# A nanobody interface with an Xre/MbcA/ParS-like antitoxin protein

The target is a gammaproteobacterial protein containing an antitoxin Xre/MbcA/ParS-like toxin-binding domain, and the sequence used may be only one domain of it. The site spans helices and adjoining loops.

Target sequence: MRRGIVRRVADLALQIEPDRQRVLQWIVYTRLPVRGGKTTFELACNGQGERVLMLLHGLLAQPGQRPAQLPAMP

Starting nanobody (VHH): EVQLVESGGGVVQPGGSLRLSCAASGFTISGYALYWYRQAAGIERELIASITSVGSGAYVDSVKGRFTISRDNSENTMYLQMNSLRAEDTGLYYCAAIDPREFFRGGPFYWGQGTLVTVSS

Here is the predicted structure of the unmutated complex.
Amino acid sequence: MRRGIVRRVADLALQIEPDRQRVLQWIVYTRLPVRGGKTTFELACNGQGERVLMLLHGLLAQPGQRPAQLPAMP
Amino acid sequence: EVQLVESGGGVVQPGGSLRLSCAASGFTISGYALYWYRQAAGIERELIASITSVGSGAYVDSVKGRFTISRDNSENTMYLQMNSLRAEDTGLYYCAAIDPREFFRGGPFYWGQGTLVTVSS
């Protein structure tokens, strides 16, 4: 498993989803529509983590899509 | 109800071109991540191209330079322009969509039914 690829996946996922706990659970448990429904963790172990990055890059959408916040609630 | 419908598949000779369309209904593609997958016989469905909601495309190496993904939000449609087709491009081509805001919260991936591309002499 490439140590850097899981970090790169997490960093990219956090740009989309700021909840760290949700991202970590997603990395370990969520089966992806990539290569037979494998998890991010399994794909990284198989040397296929770049496919997860490609999936996540499609989700980057907003100009200024920086997770600047968890906003204060009114 | 959400629907994605692919069209434009067919039989083409090697070196030929096809343009696939993915028309969405029941939702507006604006704000959605969109993808093309393909599935050759006996192989798992694989991601080949993605496009962000602002039109930035990405590709796997085997199609880079030959395929172009695009979107037209006013027509609620995504496209895949396929040039310089090869026998190994034969397969079922599916479009897919996901709302980035829902992806990590268990939101569904929406899938089309697929359009067949056969590259054969």

All structures are computer models, and binding effects are predicted from them rather than measured. Numbering is sequential along each chain, not by an antibody scheme. Every substitution is in the binder.

## CDR3 and neighbouring surfaces

With Phe104→Ser, the binder is predicted to grip the target far more loosely than the starting design does. This CDR3 phenylalanine lies against target Ala13, Ile16, Glu17, Arg22, Trp26 and Leu56. The mutant has no reliable pose, probably because a small hydroxyl side chain cannot cover that surface.

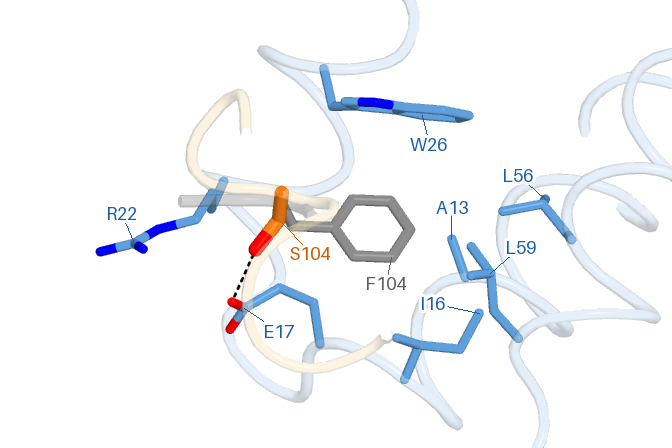
Phe104→Ser (old side chain gray, new orange) near target Ile16, Trp26 and Leu56 (blue). Only one of the repeated predictions is pictured each time, with dashes for its possible hydrogen bonds; some don't hold up in repeat predictions, and the text doesn't count them.

If the binder acquires Tyr35→Val + Phe103→Leu + Phe104→His, the complex is expected to be far less stable. In CDR1, Tyr35 hydrogen-bonds to the backbone of target Leu55, which valine's side chain cannot do, while both CDR3 phenylalanines meet target Trp26. No dependable pose emerges, and the effects cannot be separated.

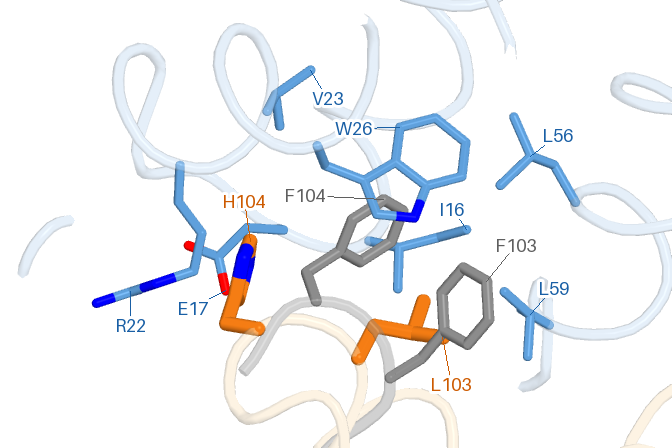
Phe103→Leu + Phe104→His, overlaid on the earlier pose, near target Trp26, Leu56 and Leu59.

The Ser50→Leu + Ala58→Val + Ile98→Leu mutant is dropped, with weaker predicted binding. Binder Leu50 (CDR2) now rests on target Met54 and Gly58, and binder Leu98 (CDR3) on target Leu55 and Leu59. Framework Glu44 gains a salt bridge to target Arg35, but framework Leu47 leaves target Leu55. These changes, mostly gains, do not readily explain the result.

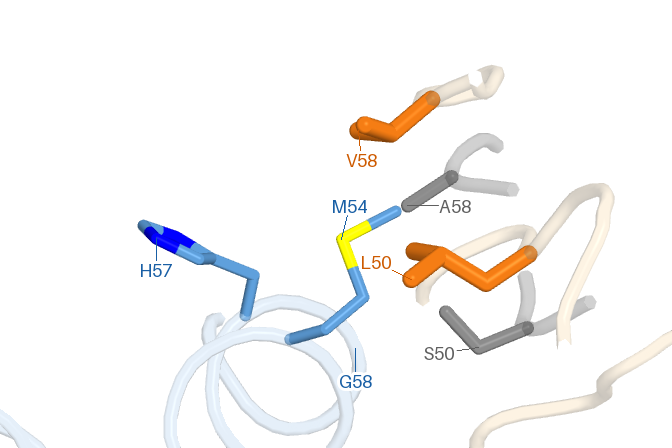
Ser50→Leu + Ala58→Val beside target Met54, His57 and Gly58.

## The CDR1 and CDR2 face

Once Ala33→Leu + Ser53→Asn is made, the predicted grip tightens, giving a new best design so far. Binder Leu33 reaches target Gly58 as well as Leu59, while binder Asn53 makes no persistent contact. In CDR2, Ser50 gains a hydrogen bond to the target Met54 backbone, and the Ser56 backbone gains one to target His57. These may outweigh lost CDR3 contacts with target Leu59.

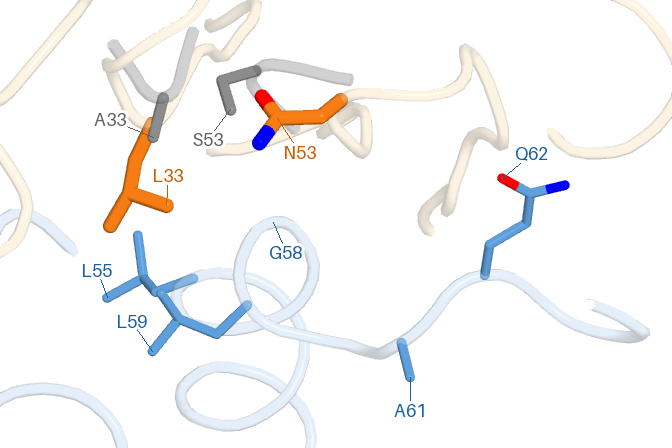
Ala33→Leu + Ser53→Asn near target Gly58, Leu59 and Ala61.

With Leu33→Ala + Tyr35→Met + Phe109→Leu, the modelled complex is much less stable than that of the best design so far. Methionine lacks the tyrosine's hydrogen bond to target Leu55, and the recently gained CDR2 bonds vanish. These losses plausibly matter, while binder Leu109 still meets target Pro33.

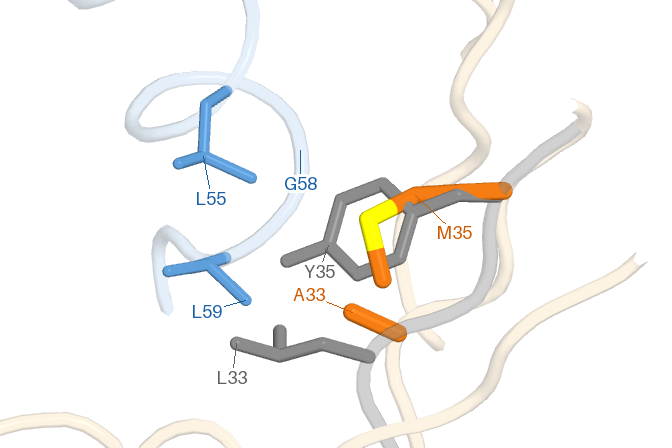
Leu33→Ala + Tyr35→Met near target Leu55 and Leu59, with the old binder overlaid on the new pose.

The Thr52→Val + Ala58→Glu + Phe103→Leu mutant is set aside, as computed binding is far weaker and its placement uncertain. Binder Thr52 and Ala58 both adjoin target His57, and binder Phe103 lies among target Trp26, Leu32, Leu55 and Leu56. Losing the ring or altering polarity beside the histidine could be responsible.

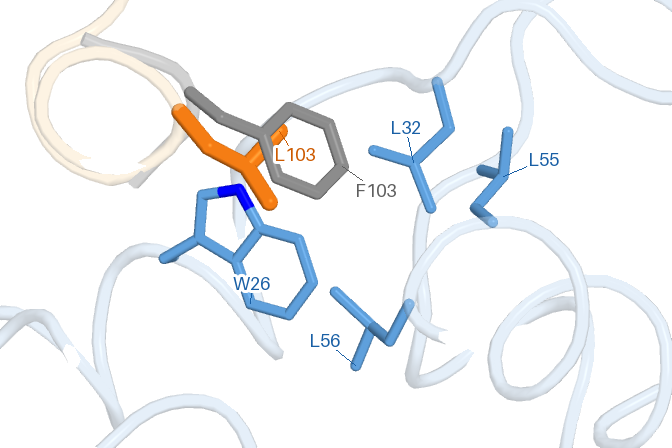
Phe103→Leu, overlaid on the earlier pose, near target Trp26, Leu32 and Leu55.

After Ala58→Ile alone, the binder is predicted to hold far more loosely. Isoleucine touches target Met54 as well as His57, but the binder Ser56 backbone loses its bond to that histidine. In this background, the branched side chain may displace CDR2.

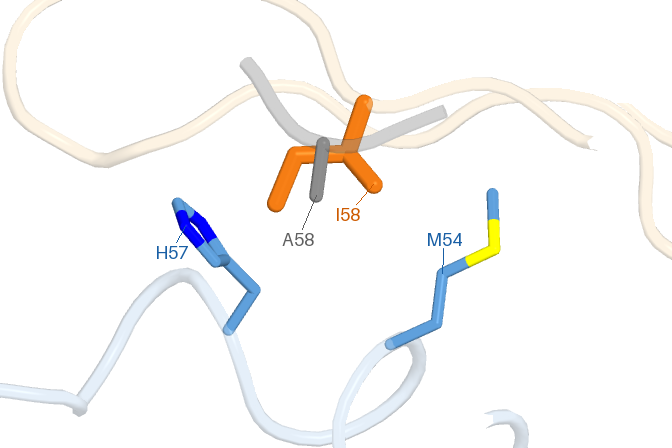
Ala58→Ile beside target Met54 and His57.

Given Leu33→Asn + Ile51→Gln, the complex is expected to be much less stable, and no convincing pose results. A polar amide may poorly replace the leucine against target Gly58 and Leu59. Binder Ile51 only grazes the target, so its replacement might act through the nanobody's own packing.

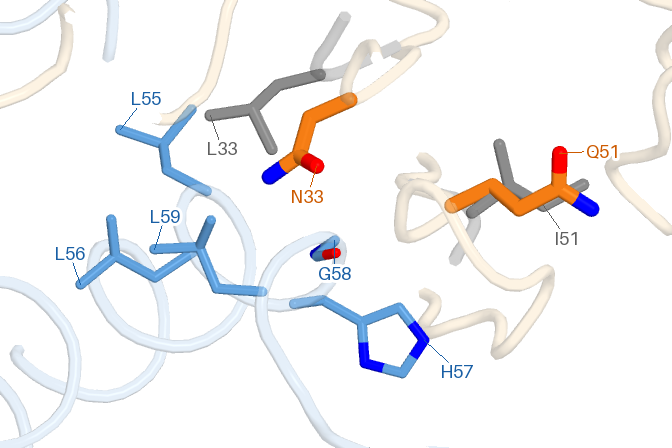
Leu33→Asn + Ile51→Gln, overlaid on the earlier pose, near target His57, Gly58 and Leu59.

The Ser50→Asp + Gly57→Gln + Tyr59→Asp mutant is discarded for far poorer predicted binding, with no settled pose. Binder Ser50 bonds to the target Met54 backbone, whereas binder Gly57 and Tyr59 make only glancing contact. Negative charges near the nonpolar methionine may be unfavorable.

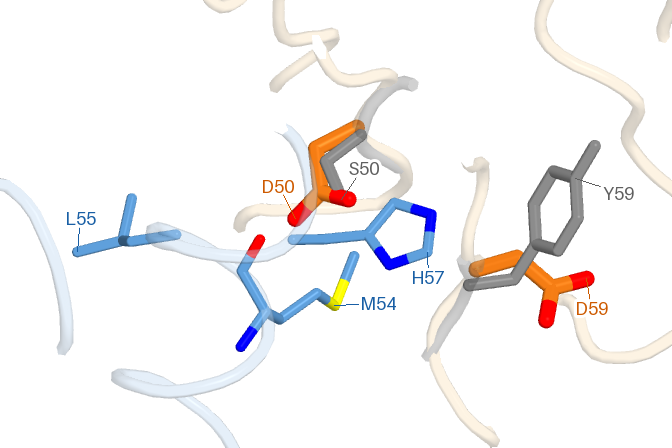
Ser50→Asp + Tyr59→Asp, overlaid on the earlier pose, near target Met54 and His57.

With Tyr35→Val + Ser50→Gln + Gly106→Ser, the computed grip is far looser and the pose unresolved. The side chains bonding to the target backbone at Leu55 and Met54 are both replaced. That seems a likelier cause than changing binder Gly106, which merely brushes target Thr30.

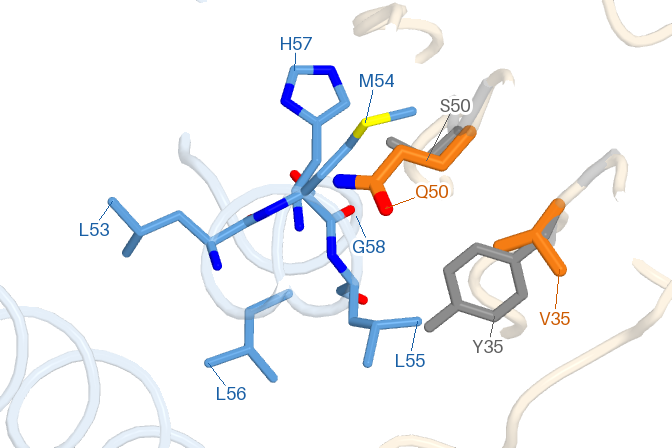
Tyr35→Val + Ser50→Gln, overlaid on the earlier pose, near target Met54 and Leu55.

If the binder takes on Ser50→Val + Ile51→Asn + Ala58→Asn, predicted stability of the complex falls sharply. Valine touches target Met54 but has no hydroxyl for its backbone. The pose shifts, and binder Thr52 and Ser56 lose their hold on target His57, suggesting that CDR2 is unseated.

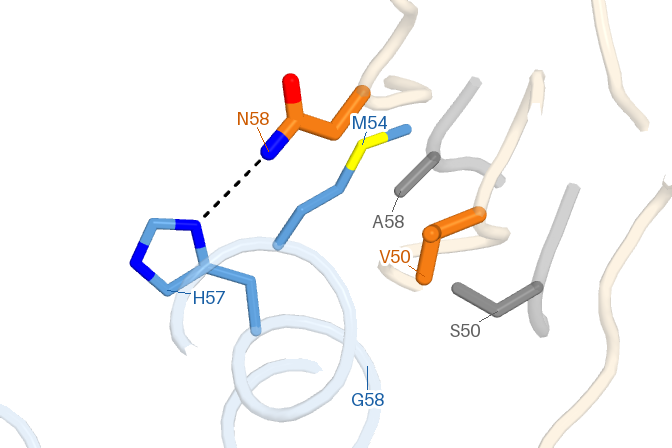
Ser50→Val + Ala58→Asn beside target Met54, His57 and Gly58.

## Contacts across the CDR loops

The Arg101→Trp mutant is predicted to bind better and becomes the best design so far. This CDR3 arginine hardly reaches target Ile16, whereas tryptophan lies against Leu70 and Pro71 near the target's C-terminus. The broad ring probably suits these nonpolar residues, although binder Phe103 loses contact with target Leu55.

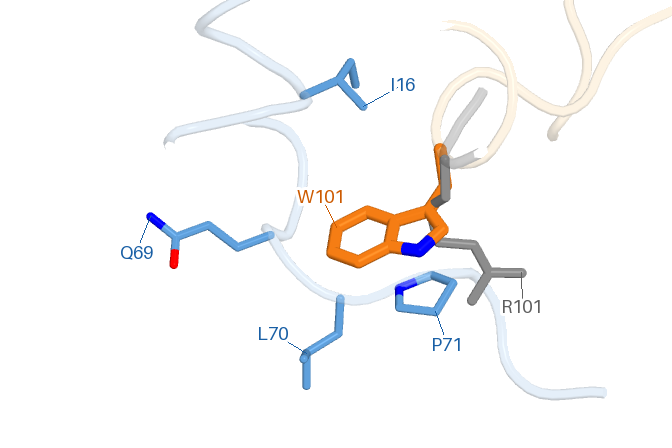
Arg101→Trp with target Ile16, Leu70 and Pro71.

Once Leu33→Gly + Thr52→Asp + Ala58→Ile is added, the modelled grip tightens, and this mutant is carried forward. Glycine gives up most contact with target Gly58 and Leu59, aspartate meets target His57 and Leu60, and isoleucine spans target Met54 and His57. Binder Asn53 gains a backbone-to-backbone hydrogen bond with target Leu60, while binder Trp101 leaves target Leu70. Binder Ile58, unfavorable earlier, now coexists with the Ser56 hydrogen bond, perhaps because the other changes let CDR2 settle differently.

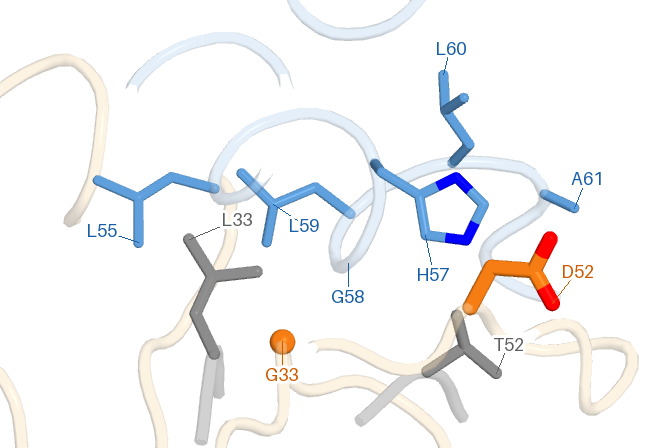
Leu33→Gly + Thr52→Asp near target His57, Gly58, Leu59 and Leu60.

With Arg105→Tyr, the complex is predicted to be far less stable, and no trustworthy pose is found. This CDR3 arginine forms a salt bridge with target Glu17, despite lying against the like-charged target Arg22. Neutral tyrosine cannot supply that pairing, which probably explains the loss.

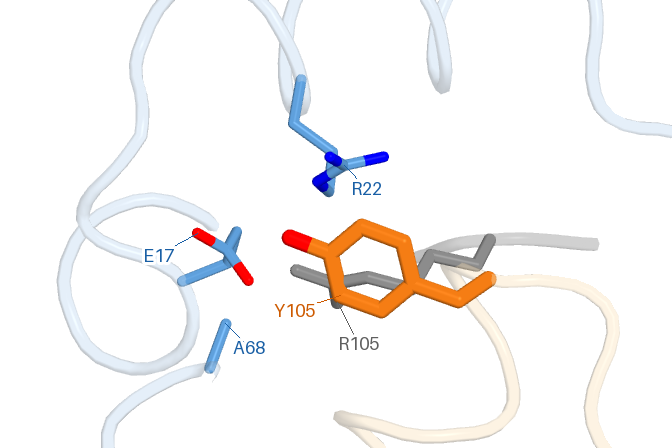
Arg105→Tyr, overlaid on the earlier pose, near target Glu17 and Arg22.

The Leu34→Asn + Ser50→Met mutant is not retained, since computed binding is much weaker. Methionine rests on target Met54 and His57 but forfeits the serine's hydrogen bond, and framework Tyr37 loses its bond to the target Pro33 backbone. Binder position 34 has little target contact either way, so asparagine might instead disturb the fold.

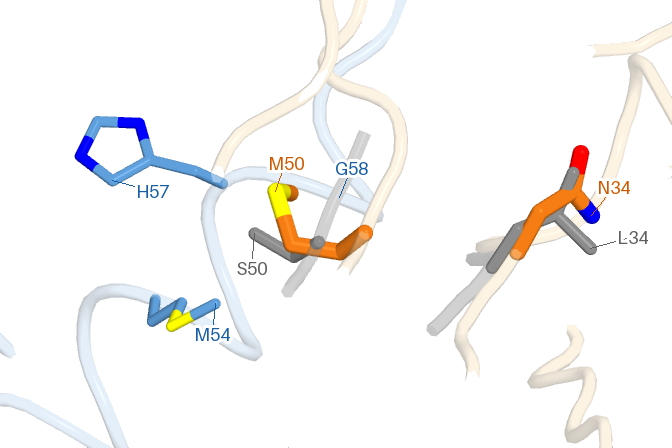
Leu34→Asn + Ser50→Met near target Met54, His57 and Gly58.

After Gly31→Ser + Tyr59→Ala + Phe109→Asp, the binder is expected to hold much more loosely and cannot be placed reliably. Binder Gly31 and Tyr59 only skim the target, but Phe109 in CDR3 covers target Pro33 and Leu55. A carboxylate against that nonpolar patch is a plausible cause.

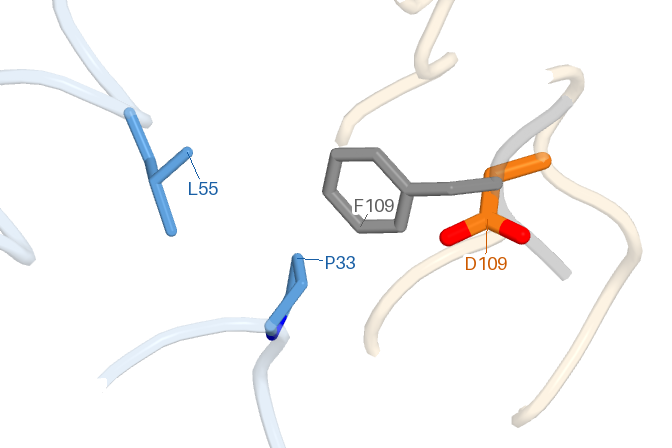
Phe109→Asp, overlaid on the earlier pose, beside target Pro33 and Leu55.

If the binder acquires Asp52→Tyr, the modelled complex is far less stable. Tyrosine hydrogen-bonds to target His57 but no longer meets target Leu60, whose backbone bond to binder Asn53 also disappears. The bulky ring may push the backbones apart.

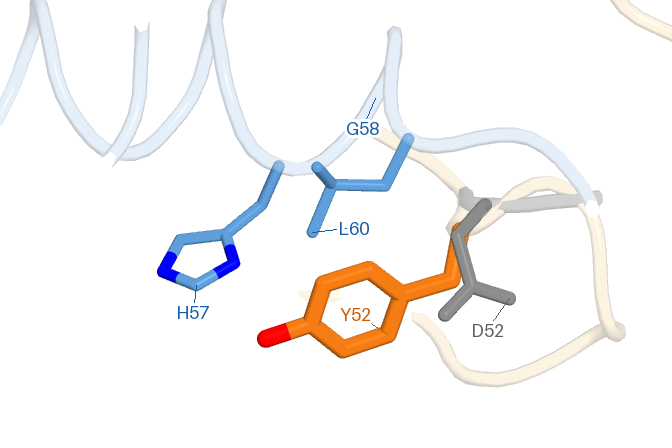
Asp52→Tyr beside target His57, Gly58 and Leu60.

The Arg105→Trp mutant is dropped, with far weaker predicted binding and no clear pose. Like tyrosine, tryptophan offers an uncharged ring, supporting the inference that the salt bridge to target Glu17 matters.

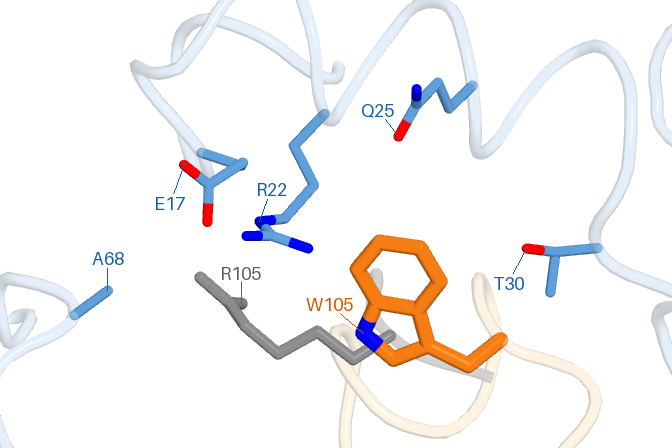
Arg105→Trp, overlaid on the earlier pose, near target Glu17 and Arg22.

## The interface as a whole

The best design overall carries Ala33→Gly + Thr52→Asp + Ser53→Asn + Ala58→Ile + Arg101→Trp and is predicted to bind far better than the starting nanobody. In its confidently modelled interface, binder Trp101 rests on target Ala68, and binder Asp99 forms a salt bridge with target Arg66.

Final sequence: EVQLVESGGGVVQPGGSLRLSCAASGFTISGYGLYWYRQAAGIERELIASIDNVGSGIYVDSVKGRFTISRDNSENTMYLQMNSLRAEDTGLYYCAAIDPWEFFRGGPFYWGQGTLVTVSS

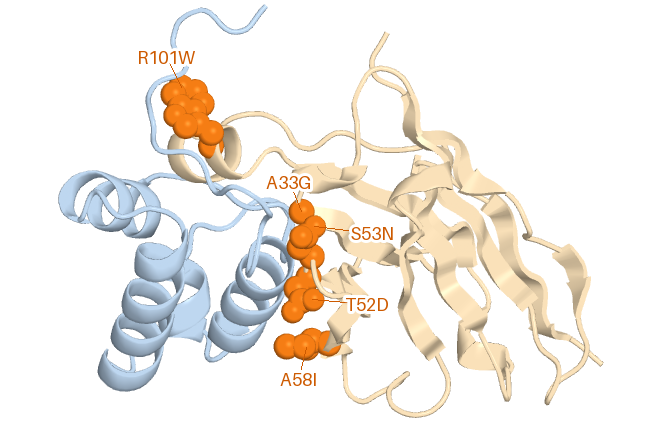
The final complex, with the target pale blue, the binder pale orange and side chains that differ from the start as orange spheres.

In CDR3, the predictions favor a large nonpolar ring at position 104 against target Ile16, Trp26 and Leu56, arginine at 105 opposite target Glu17, and tryptophan at 101 toward the target's C-terminal stretch. Binder Phe103 and Phe109 also cover nonpolar surface, though the case for keeping them rests on combined substitutions.

Along target Met54 to Leu60, the predictions favor hydrogen bonds and a close fit. The hydroxyls of binder Tyr35 and Ser50 meet the target backbone, and the backbones of binder Asn53 and Ser56 meet target Leu60 and His57. Binder Gly33, Asp52 and Ile58 are supported only as a set. The predictions disfavor serine at binder position 104, aromatics at 105 and tyrosine at 52, along with every combination that replaces Tyr35 or Ser50. On this face, extra bulk that costs an existing hydrogen bond generally comes with weaker predicted binding.